# Mutating a nanobody against a bacterial nucleotide hydrolase

The target is a bacterial bis(5'-nucleosyl)-tetraphosphatase (symmetrical), and the binder is a nanobody of 120 residues.

Target sequence: MESKSSNLKKIRKAMEKSLDSKRFDHTLGVEYTAAALAMRYNEDITKAQTAGLLHDCAKCMSNEKRLSICKKHNISINKIERKNPFLLHAKVGSYVAMQKYHVHDSDTINAILNHTTGRPDMSLLEKIIYVADYIEPGRKQAPNLTEIRQLAFSDLDEALFRILEDTLVYLRTVDGDVDPMTQKTYEFYKAKKNTNVL

Starting nanobody: EVQLVESGGGLVQAGGSLRLSCAASGFTIDNSNSYWYRQAPGKEREWVAAIIKDFIRAYADSVKGRFTISRDNSKNTVYLQMNSLKPEDTAVYYCNVYIFGGGGGRPDYWGQGTQVTVSS

A model of the two together, with the target as the first chain:
Amino acid sequence: MESKSSNLKKIRKAMEKSLDSKRFDHTLGVEYTAAALAMRYNEDITKAQTAGLLHDCAKCMSNEKRLSICKKHNISINKIERKNPFLLHAKVGSYVAMQKYHVHDSDTINAILNHTTGRPDMSLLEKIIYVADYIEPGRKQAPNLTEIRQLAFSDLDEALFRILEDTLVYLRTVDGDVDPMTQKTYEFYKAKKNTNVL
Amino acid sequence: EVQLVESGGGLVQAGGSLRLSCAASGFTIDNSNSYWYRQAPGKEREWVAAIIKDFIRAYADSVKGRFTISRDNSKNTVYLQMNSLKPEDTAVYYCNVYIFGGGGGRPDYWGQGTQVTVSS
Repeated sequence: MESKSSNLKKIRKAMEKSLDSKRFDHTLGVEYTAAALAMRYNEDITKAQTAGLLHDCAKCMSNEKRLSICKKHNISINKIERKNPFLLHAKVGSYVAMQKYHVHDSDTINAILNHTTGRPDMSLLEKIIYVADYIEPGRKQAPNLTEIRQLAFSDLDEALFRILEDTLVYLRTVDGDVDPMTQKTYEFYKAKKNTNVL
Repeated sequence: EVQLVESGGGLVQAGGSLRLSCAASGFTIDNSNSYWYRQAPGKEREWVAAIIKDFIRAYADSVKGRFTISRDNSKNTVYLQMNSLKPEDTAVYYCNVYIFGGGGGRPDYWGQGTQVTVSS
């Protein structure tokens, strides 16, 4: 087993080779933003860096390639993903993380798998990656970005909820397809916020 | 009570087959992440296979093509079908399940393990 530091360096080099320059810059932004959030909320920093580095590892593949990998390795495709195969990058990325990069920690794999839609009752790491993907410093344009960046470091659940809310508003505004999981994630955190069960 | 119970281990000749079962009680394995690990004497525990929710099945290179992980949600059980067994597969096999919920992101369960011994 390689040391944690050696494994991160290997993964980072591989991402530089496999992603285009813009996607790689975003990926580094997510890595270090996720690390900072992990420091703030007392999560495993190396897991945050690993999930951040790998979250988009299948993003620069063609849709045909993503579909081919799913068929070859029996990865399930739902109706929305079949219509919008670019959404498969999270599932394919999770598979690649396990097979090629030997990442088997379930929390880390779930953070990669669920980074686009979230899920109800996410782990701390899953929340960190979801939020880091939105707020990383290279992000130029997003609703309420300045406010959400500040909020992320003081109230992670509120930042998470704001991102979910803005995402759903945007998708409905452009008549975009909404993965049912995004809606389920939103409804969970809306209900949690209303009951203040924390 | 929450439990994972592995069964199906035993002694088998090289080239033979075994099917391991991991039955869960006290929680539902539907849409969970389920893993098989193994540990040979004097070695670190190593990952063997995973089924991630109902989407992804992945295998260590050393077992790919010979082992198949599956899950039957109606029986609340994870399986590992092991074919073309080799002496190198001799180990205690452990089932590990990560479940959703609780907000902690780390509730996982381990079985006590089942011994697989492959004679040459």

The site is a mostly helical surface, where target Ile75, Tyr95 and Met98 offer nonpolar contacts beside the polar Ser76, Gln99, Ser106 and Asn110. Numbering is sequential along each chain and follows no antibody scheme.

All structures and outcomes here are computed rather than measured, with binding predicted from a model's assessment of the interface. Each variant is compared with the parent, the best design so far, and its mutations carry forward only if it becomes the new parent.

## 1. Y98F and R106K

In the binder's CDR3, Tyr98 rests against target Ser106, while Arg106 has no stable partner. Predicted affinity decreases. Phe98 meets target Ser106 and Asp107, and Lys106 remains free. Losing a hydroxyl beside polar residues may be the cost, but the two mutations are not tested separately.

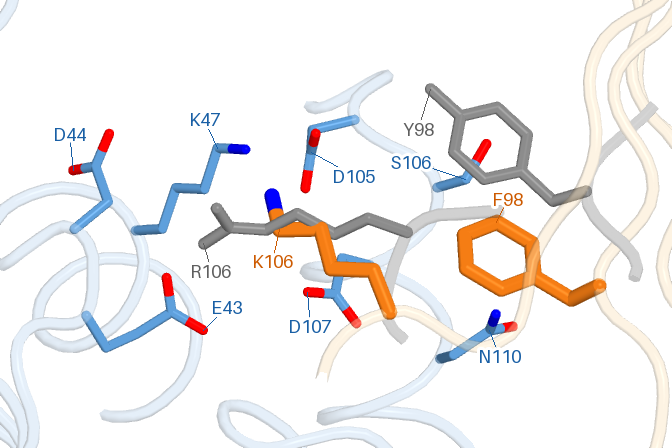
Y98F and R106K with target Asp105, Ser106 and Asp107; old side chains are gray, new ones orange and target residues blue. These views use one predicted model apiece and draw its polar contacts as dashes; a bond that most other predictions lack is treated as absent in the text.

## 2. A50K and Y59I

In CDR2, Ala50 grazes target Met98, and the backbone of Tyr59 hydrogen-bonds to target Gln99. Predicted affinity decreases sharply, and the binder can no longer be placed reliably. A long, charged lysine beside methionine is the likelier problem, since isoleucine could in principle keep a backbone bond.

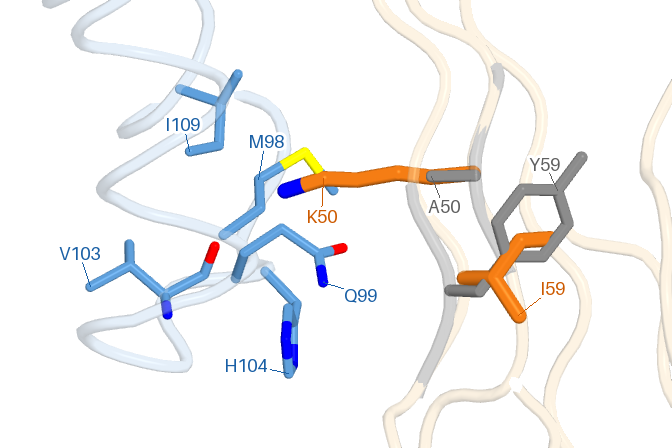
A50K and Y59I laid onto the parent's pose, with target Met98 and Gln99.

## 3. G104M

Gly104 in CDR3 makes no lasting contact with the target. With methionine there, predicted affinity is essentially unchanged. The new side chain finds no partner either, so its nonpolar surface apparently goes unused.

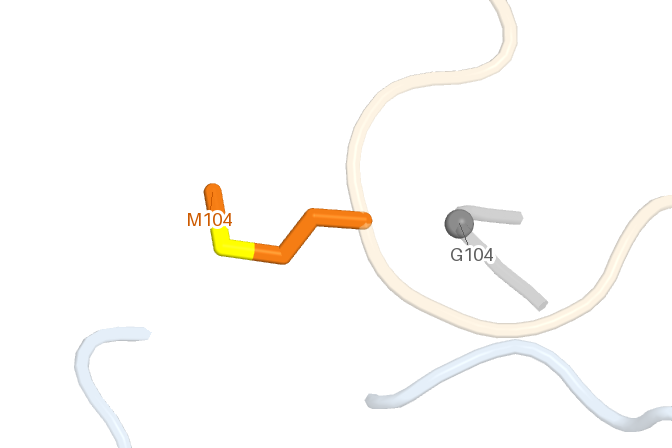
G104M, with no target residue near enough to draw.

## 4. I56S

Ile56 in CDR2 nestles among target Ile75, Lys91 and Tyr95. Serine brings a large decrease in predicted affinity and leaves the binding geometry uncertain. The target's isoleucine, aromatic ring and lysine methylenes form a greasy patch, which a small polar side chain probably cannot cover.

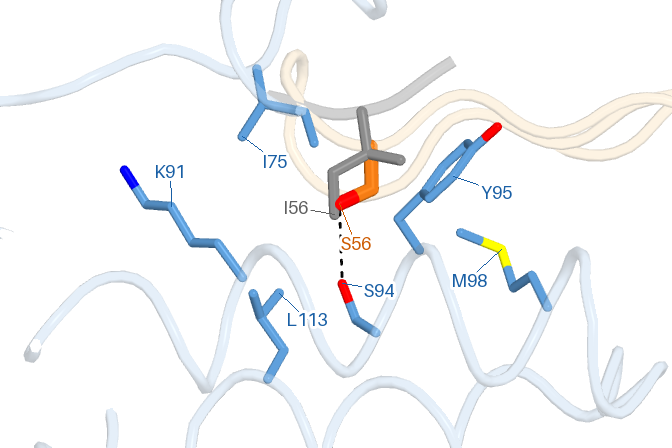
I56S with target Ile75, Lys91 and Tyr95.

## 5. A58K

Ala58 in CDR2 lies against target Tyr95, Met98 and Gln99. Predicted affinity decreases steeply, and no dependable complex emerges. An alanine that touches several residues often marks a tight space, and lysine likely brings too much length and a charge that is costly to bury.

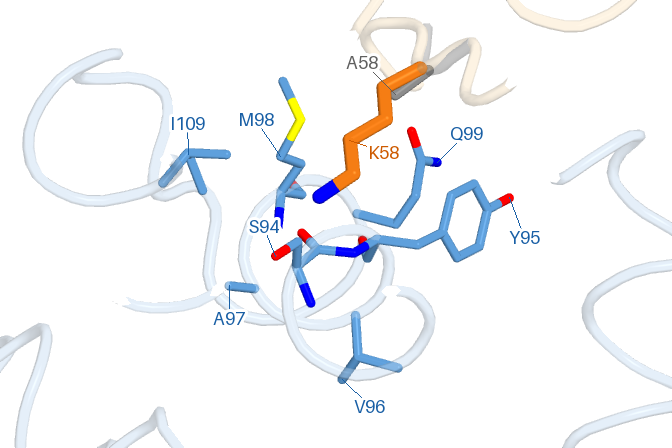
A58K laid onto the parent's pose, with target Tyr95, Met98 and Gln99.

## 6. I52W

Ile52, also in CDR2, presses on target Met98. The variant shows a large decrease in predicted affinity, with no trustworthy placement. Tryptophan is hydrophobic too, so the trouble is probably shape: its broad, rigid rings may not fit where isoleucine does.

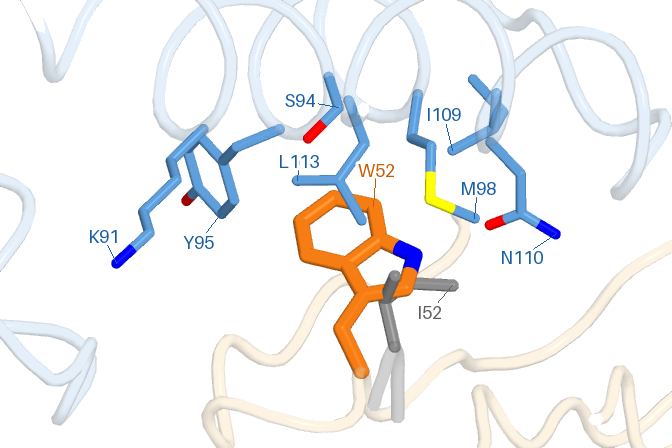
I52W with target Met98, Ile109 and Leu113.

## 7. N33Q

Asn33 in CDR1 hydrogen-bonds to target Ser106 and Asn110. With glutamine, predicted affinity decreases greatly, and the model cannot settle on a complex. The amide is retained but sits one methylene farther out, which suggests that these bonds depend on precise reach.

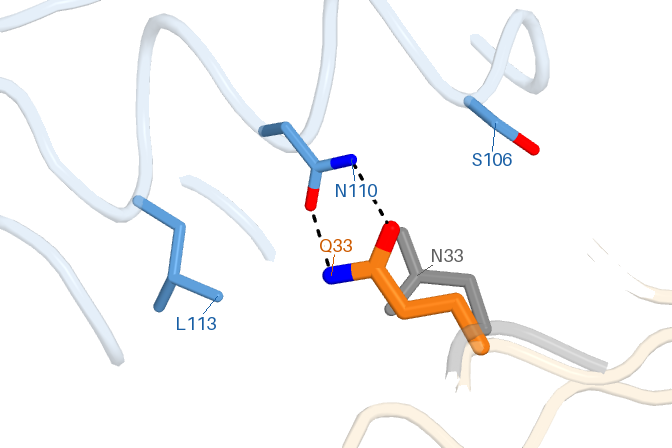
N33Q with target Ser106, Asn110 and Leu113.

## 8. A58V and R106Y

Binder Ala58 touches target Tyr95, Met98 and Gln99, whereas binder Arg106 is unengaged. Predicted affinity holds about level, so the parent stays.

Val58 keeps the same partners, and Tyr106 hydrogen-bonds to target Arg119 and the backbones of Asp121 and Ser123. Binder Tyr35 and Asp61 also gain contacts. These additions do not explain the flat result, a reminder that more contacts need not mean a better design.

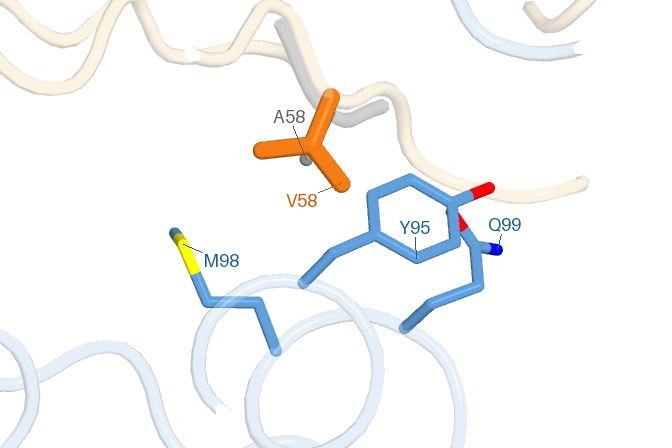
A58V with target Tyr95, Met98 and Gln99.

## 9. I56Q and A58W

These CDR2 residues share target Tyr95, with Ile56 also reaching target Ile75 and Lys91, and Ala58 reaching Met98 and Gln99. A large decrease in predicted affinity follows, and the arrangement becomes unreliable. Either polarity at 56 or bulk at 58 could be responsible.

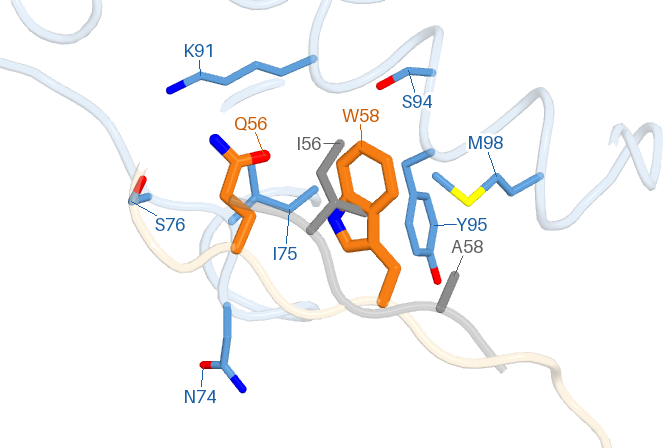
I56Q and A58W with target Ile75, Lys91, Tyr95 and Met98.

## 10. I56E

This mutation puts an acid where binder Ile56 meets target Ile75, Lys91 and Tyr95. Predicted affinity decreases sharply, without a credible bound structure. A salt bridge to Lys91 might seem attractive, but glutamate, like serine and glutamine, probably lacks the nonpolar surface this patch favors.

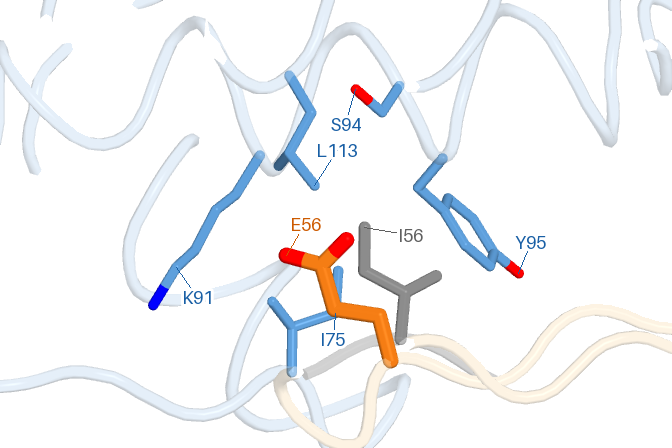
I56E laid onto the parent's pose, with target Ile75, Lys91 and Tyr95.

## 11. D54G and G103P

The backbone of Asp54 in CDR2 hydrogen-bonds to target Ser76, and Gly103 in CDR3 brushes target Asp121. Here predicted affinity decreases.

Neither new residue holds a contact. Binder Phe55 also loses its backbone bond to target Ser76, and framework Trp47 loses its packing against target Met98. Glycine loosens a backbone and proline restricts it, so either may have shifted a loop.

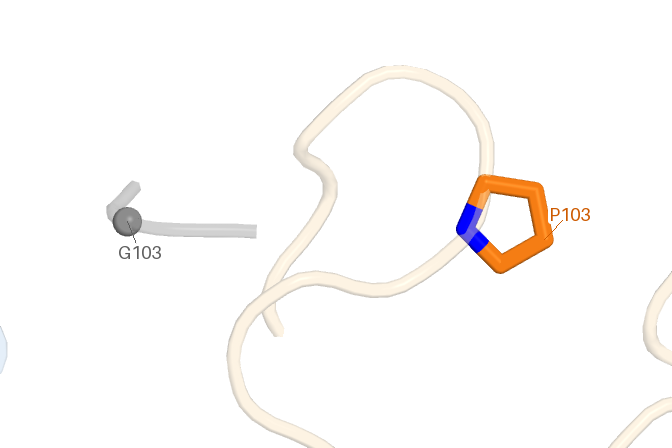
G103P, with the parent laid onto the variant's pose and no target residue in range.

## 12. F55I

Phe55 in CDR2 leans on target Lys91 and shares a backbone-to-backbone hydrogen bond with target Ser76. Predicted affinity increases, and this variant becomes the parent.

Ile55 keeps both interactions. Binder Tyr35 gains packing against target His104, as does binder Phe100 against target Asn110, while binder Ile56 loses contact with Lys91. The smaller side chain may let the whole binding face settle more comfortably.

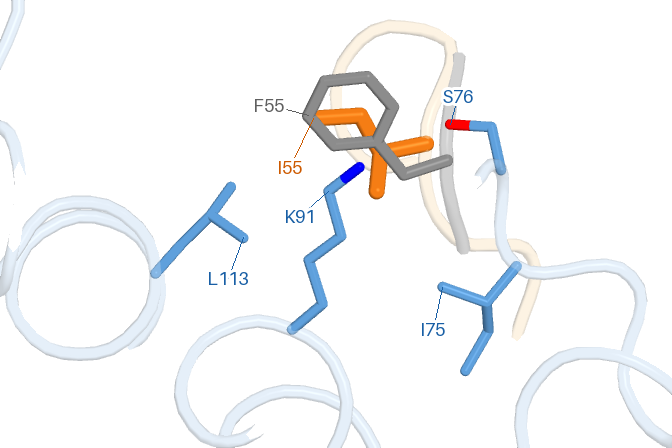
F55I with target Ile75, Ser76, Lys91 and Leu113.

## 13. D30E and N31G

Neither Asp30 nor Asn31 in CDR1 engages the target consistently. Predicted affinity barely moves. Their replacements are equally uninvolved, suggesting that this stretch lies outside the interface.

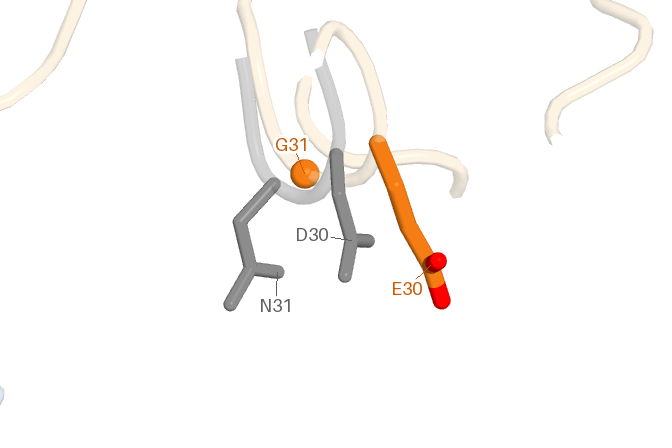
D30E and N31G, with no target residue near enough to draw.

## 14. K53Q and R106K

Lys53 in CDR2 lightly touches target Leu113 and Asn114, and binder Arg106 still has no regular partner. The pair increases predicted affinity and joins F55I in the parent.

Gln53 skims target Asn110, Leu113 and Asn114, Lys106 stays free, and binder Ile56 regains target Lys91. In the starting design, Lys53 lies near target Arg119, so relief of charge repulsion is plausible, although neither mutation is tested alone.

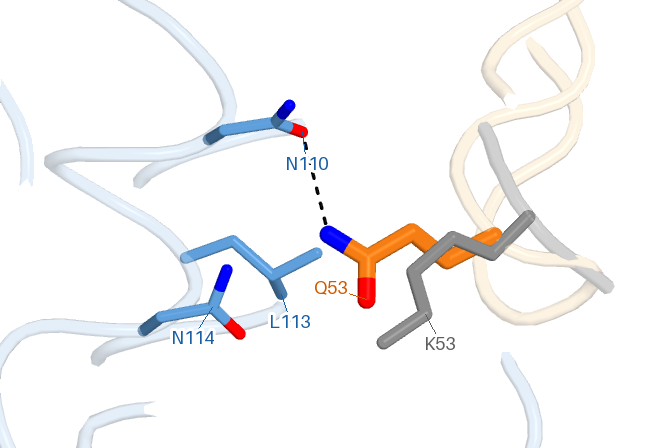
K53Q with target Asn110, Leu113 and Asn114.

## 15. Y35S and G101N

Tyr35 in CDR1 contacts target Met98, His104 and Ser106 and hydrogen-bonds to the His104 backbone. Gly101 in CDR3 just reaches target Arg119 and Asp121. There is little change in predicted affinity, and the parent is kept.

Ser35 loses the tyrosine's contacts, Asn101 grazes target Asp121, and binder Asn33 gains packing against target Ser106. The contacts do not readily explain why so little is lost.

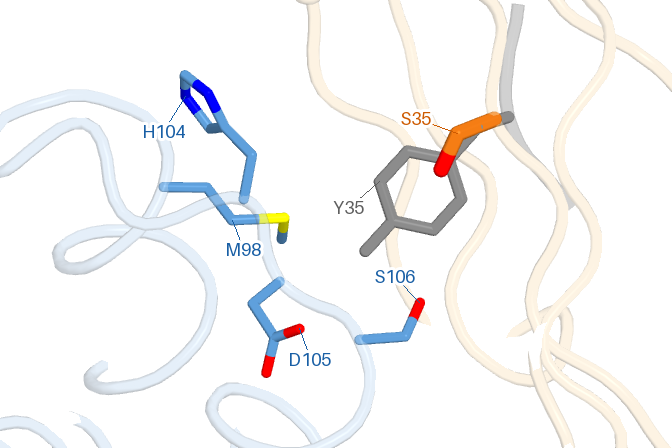
Y35S with target Met98, His104 and Ser106.

## 16. I52A and I55L

Binder Ile52 now sits against target Met98 and Ile109, while binder Ile55 contacts target Ser76 and Lys91. Predicted affinity decreases greatly, leaving no reliable geometry. Alanine may open a hydrophobic gap at 52, though leucine's different branching at 55 could also contribute.

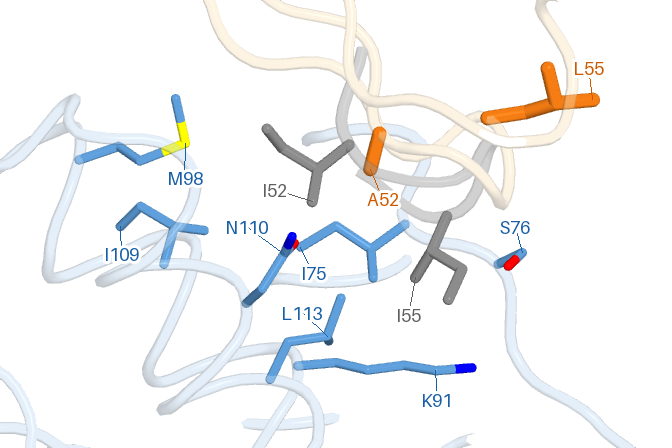
I52A and I55L laid onto the parent's pose, with target Ser76, Lys91, Met98 and Ile109.

## 17. Y59T

Tyr59 in CDR2 bonds to target Gln99 through its backbone. Predicted affinity stays about the same, and the mutation is not kept. Thr59 makes the same bond, so the ring appears dispensable. This adds to the suspicion that A50K drives the loss in variant 2.

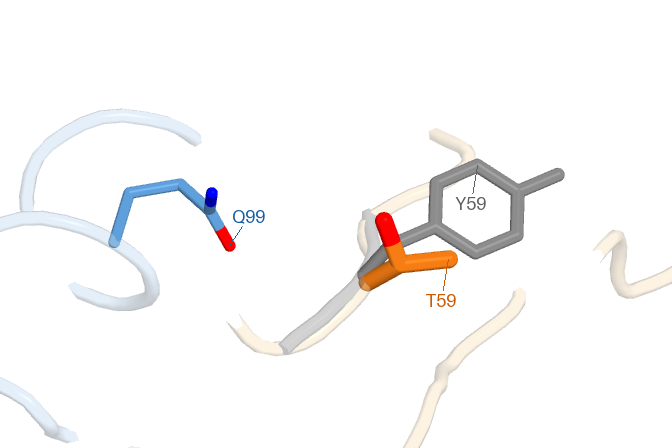
Y59T with target Gln99.

## 18. N33Y and G103S

Binder Asn33 hydrogen-bonds to target Ser106 and Asn110, and binder Gly103 makes glancing contact with target Asp121. The result is a steep decrease in predicted affinity and an uncertain placement. Given the response to N33Q, a bulky tyrosine disrupting those bonds is the likelier cause, but G103S cannot be excluded.

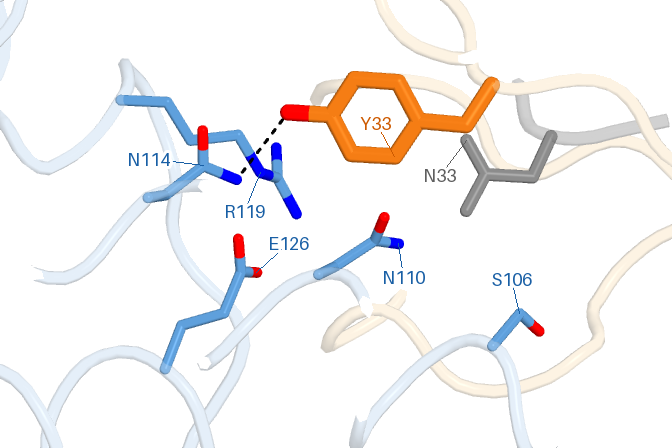
N33Y with target Ser106, Asn110 and Arg119.

## What the predictions favor

The best design is variant 14, carrying K53Q, F55I and R106K. Its predicted affinity is far higher than that of the starting nanobody, and its interface is modelled with confidence.

Final nanobody: EVQLVESGGGLVQAGGSLRLSCAASGFTIDNSNSYWYRQAPGKEREWVAAIIQDIIRAYADSVKGRFTISRDNSKNTVYLQMNSLKPEDTAVYYCNVYIFGGGGGKPDYWGQGTQVTVSS

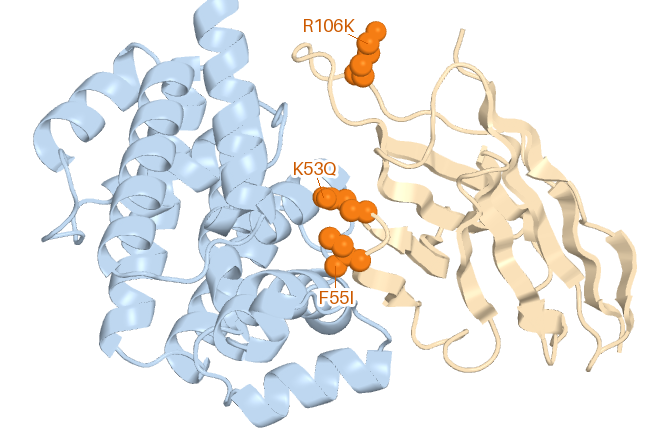
The final complex, with the target pale blue, the binder pale orange and side chains that differ from the start as orange spheres.

The predictions favor a compact, nonpolar CDR2 face. Binder Ile52 meets target Met98 and Ile109, binder Ile56 covers target Ile75, Lys91 and Tyr95, and a small residue at 58, alanine or apparently valine, fits against target Tyr95 and Met98. At binder position 55, isoleucine is preferred to phenylalanine, and at 53 a neutral side chain may be preferable to lysine.

Around this core, they favor the short amide of binder Asn33 for target Ser106 and Asn110, along with backbone bonds from binder positions 55 and 59 to target Ser76 and Gln99. The binder's aromatic Tyr35, Trp47, Tyr98 and Phe100 add packing, although Tyr35 appears replaceable.

The changes to avoid are polar residues at binder position 56, long or bulky ones at 33 and 58, large size changes at 52, and probably lysine at 50. The mutations tried at binder positions 30, 31 and 104, which lack stable contacts, leave predicted affinity much as it is.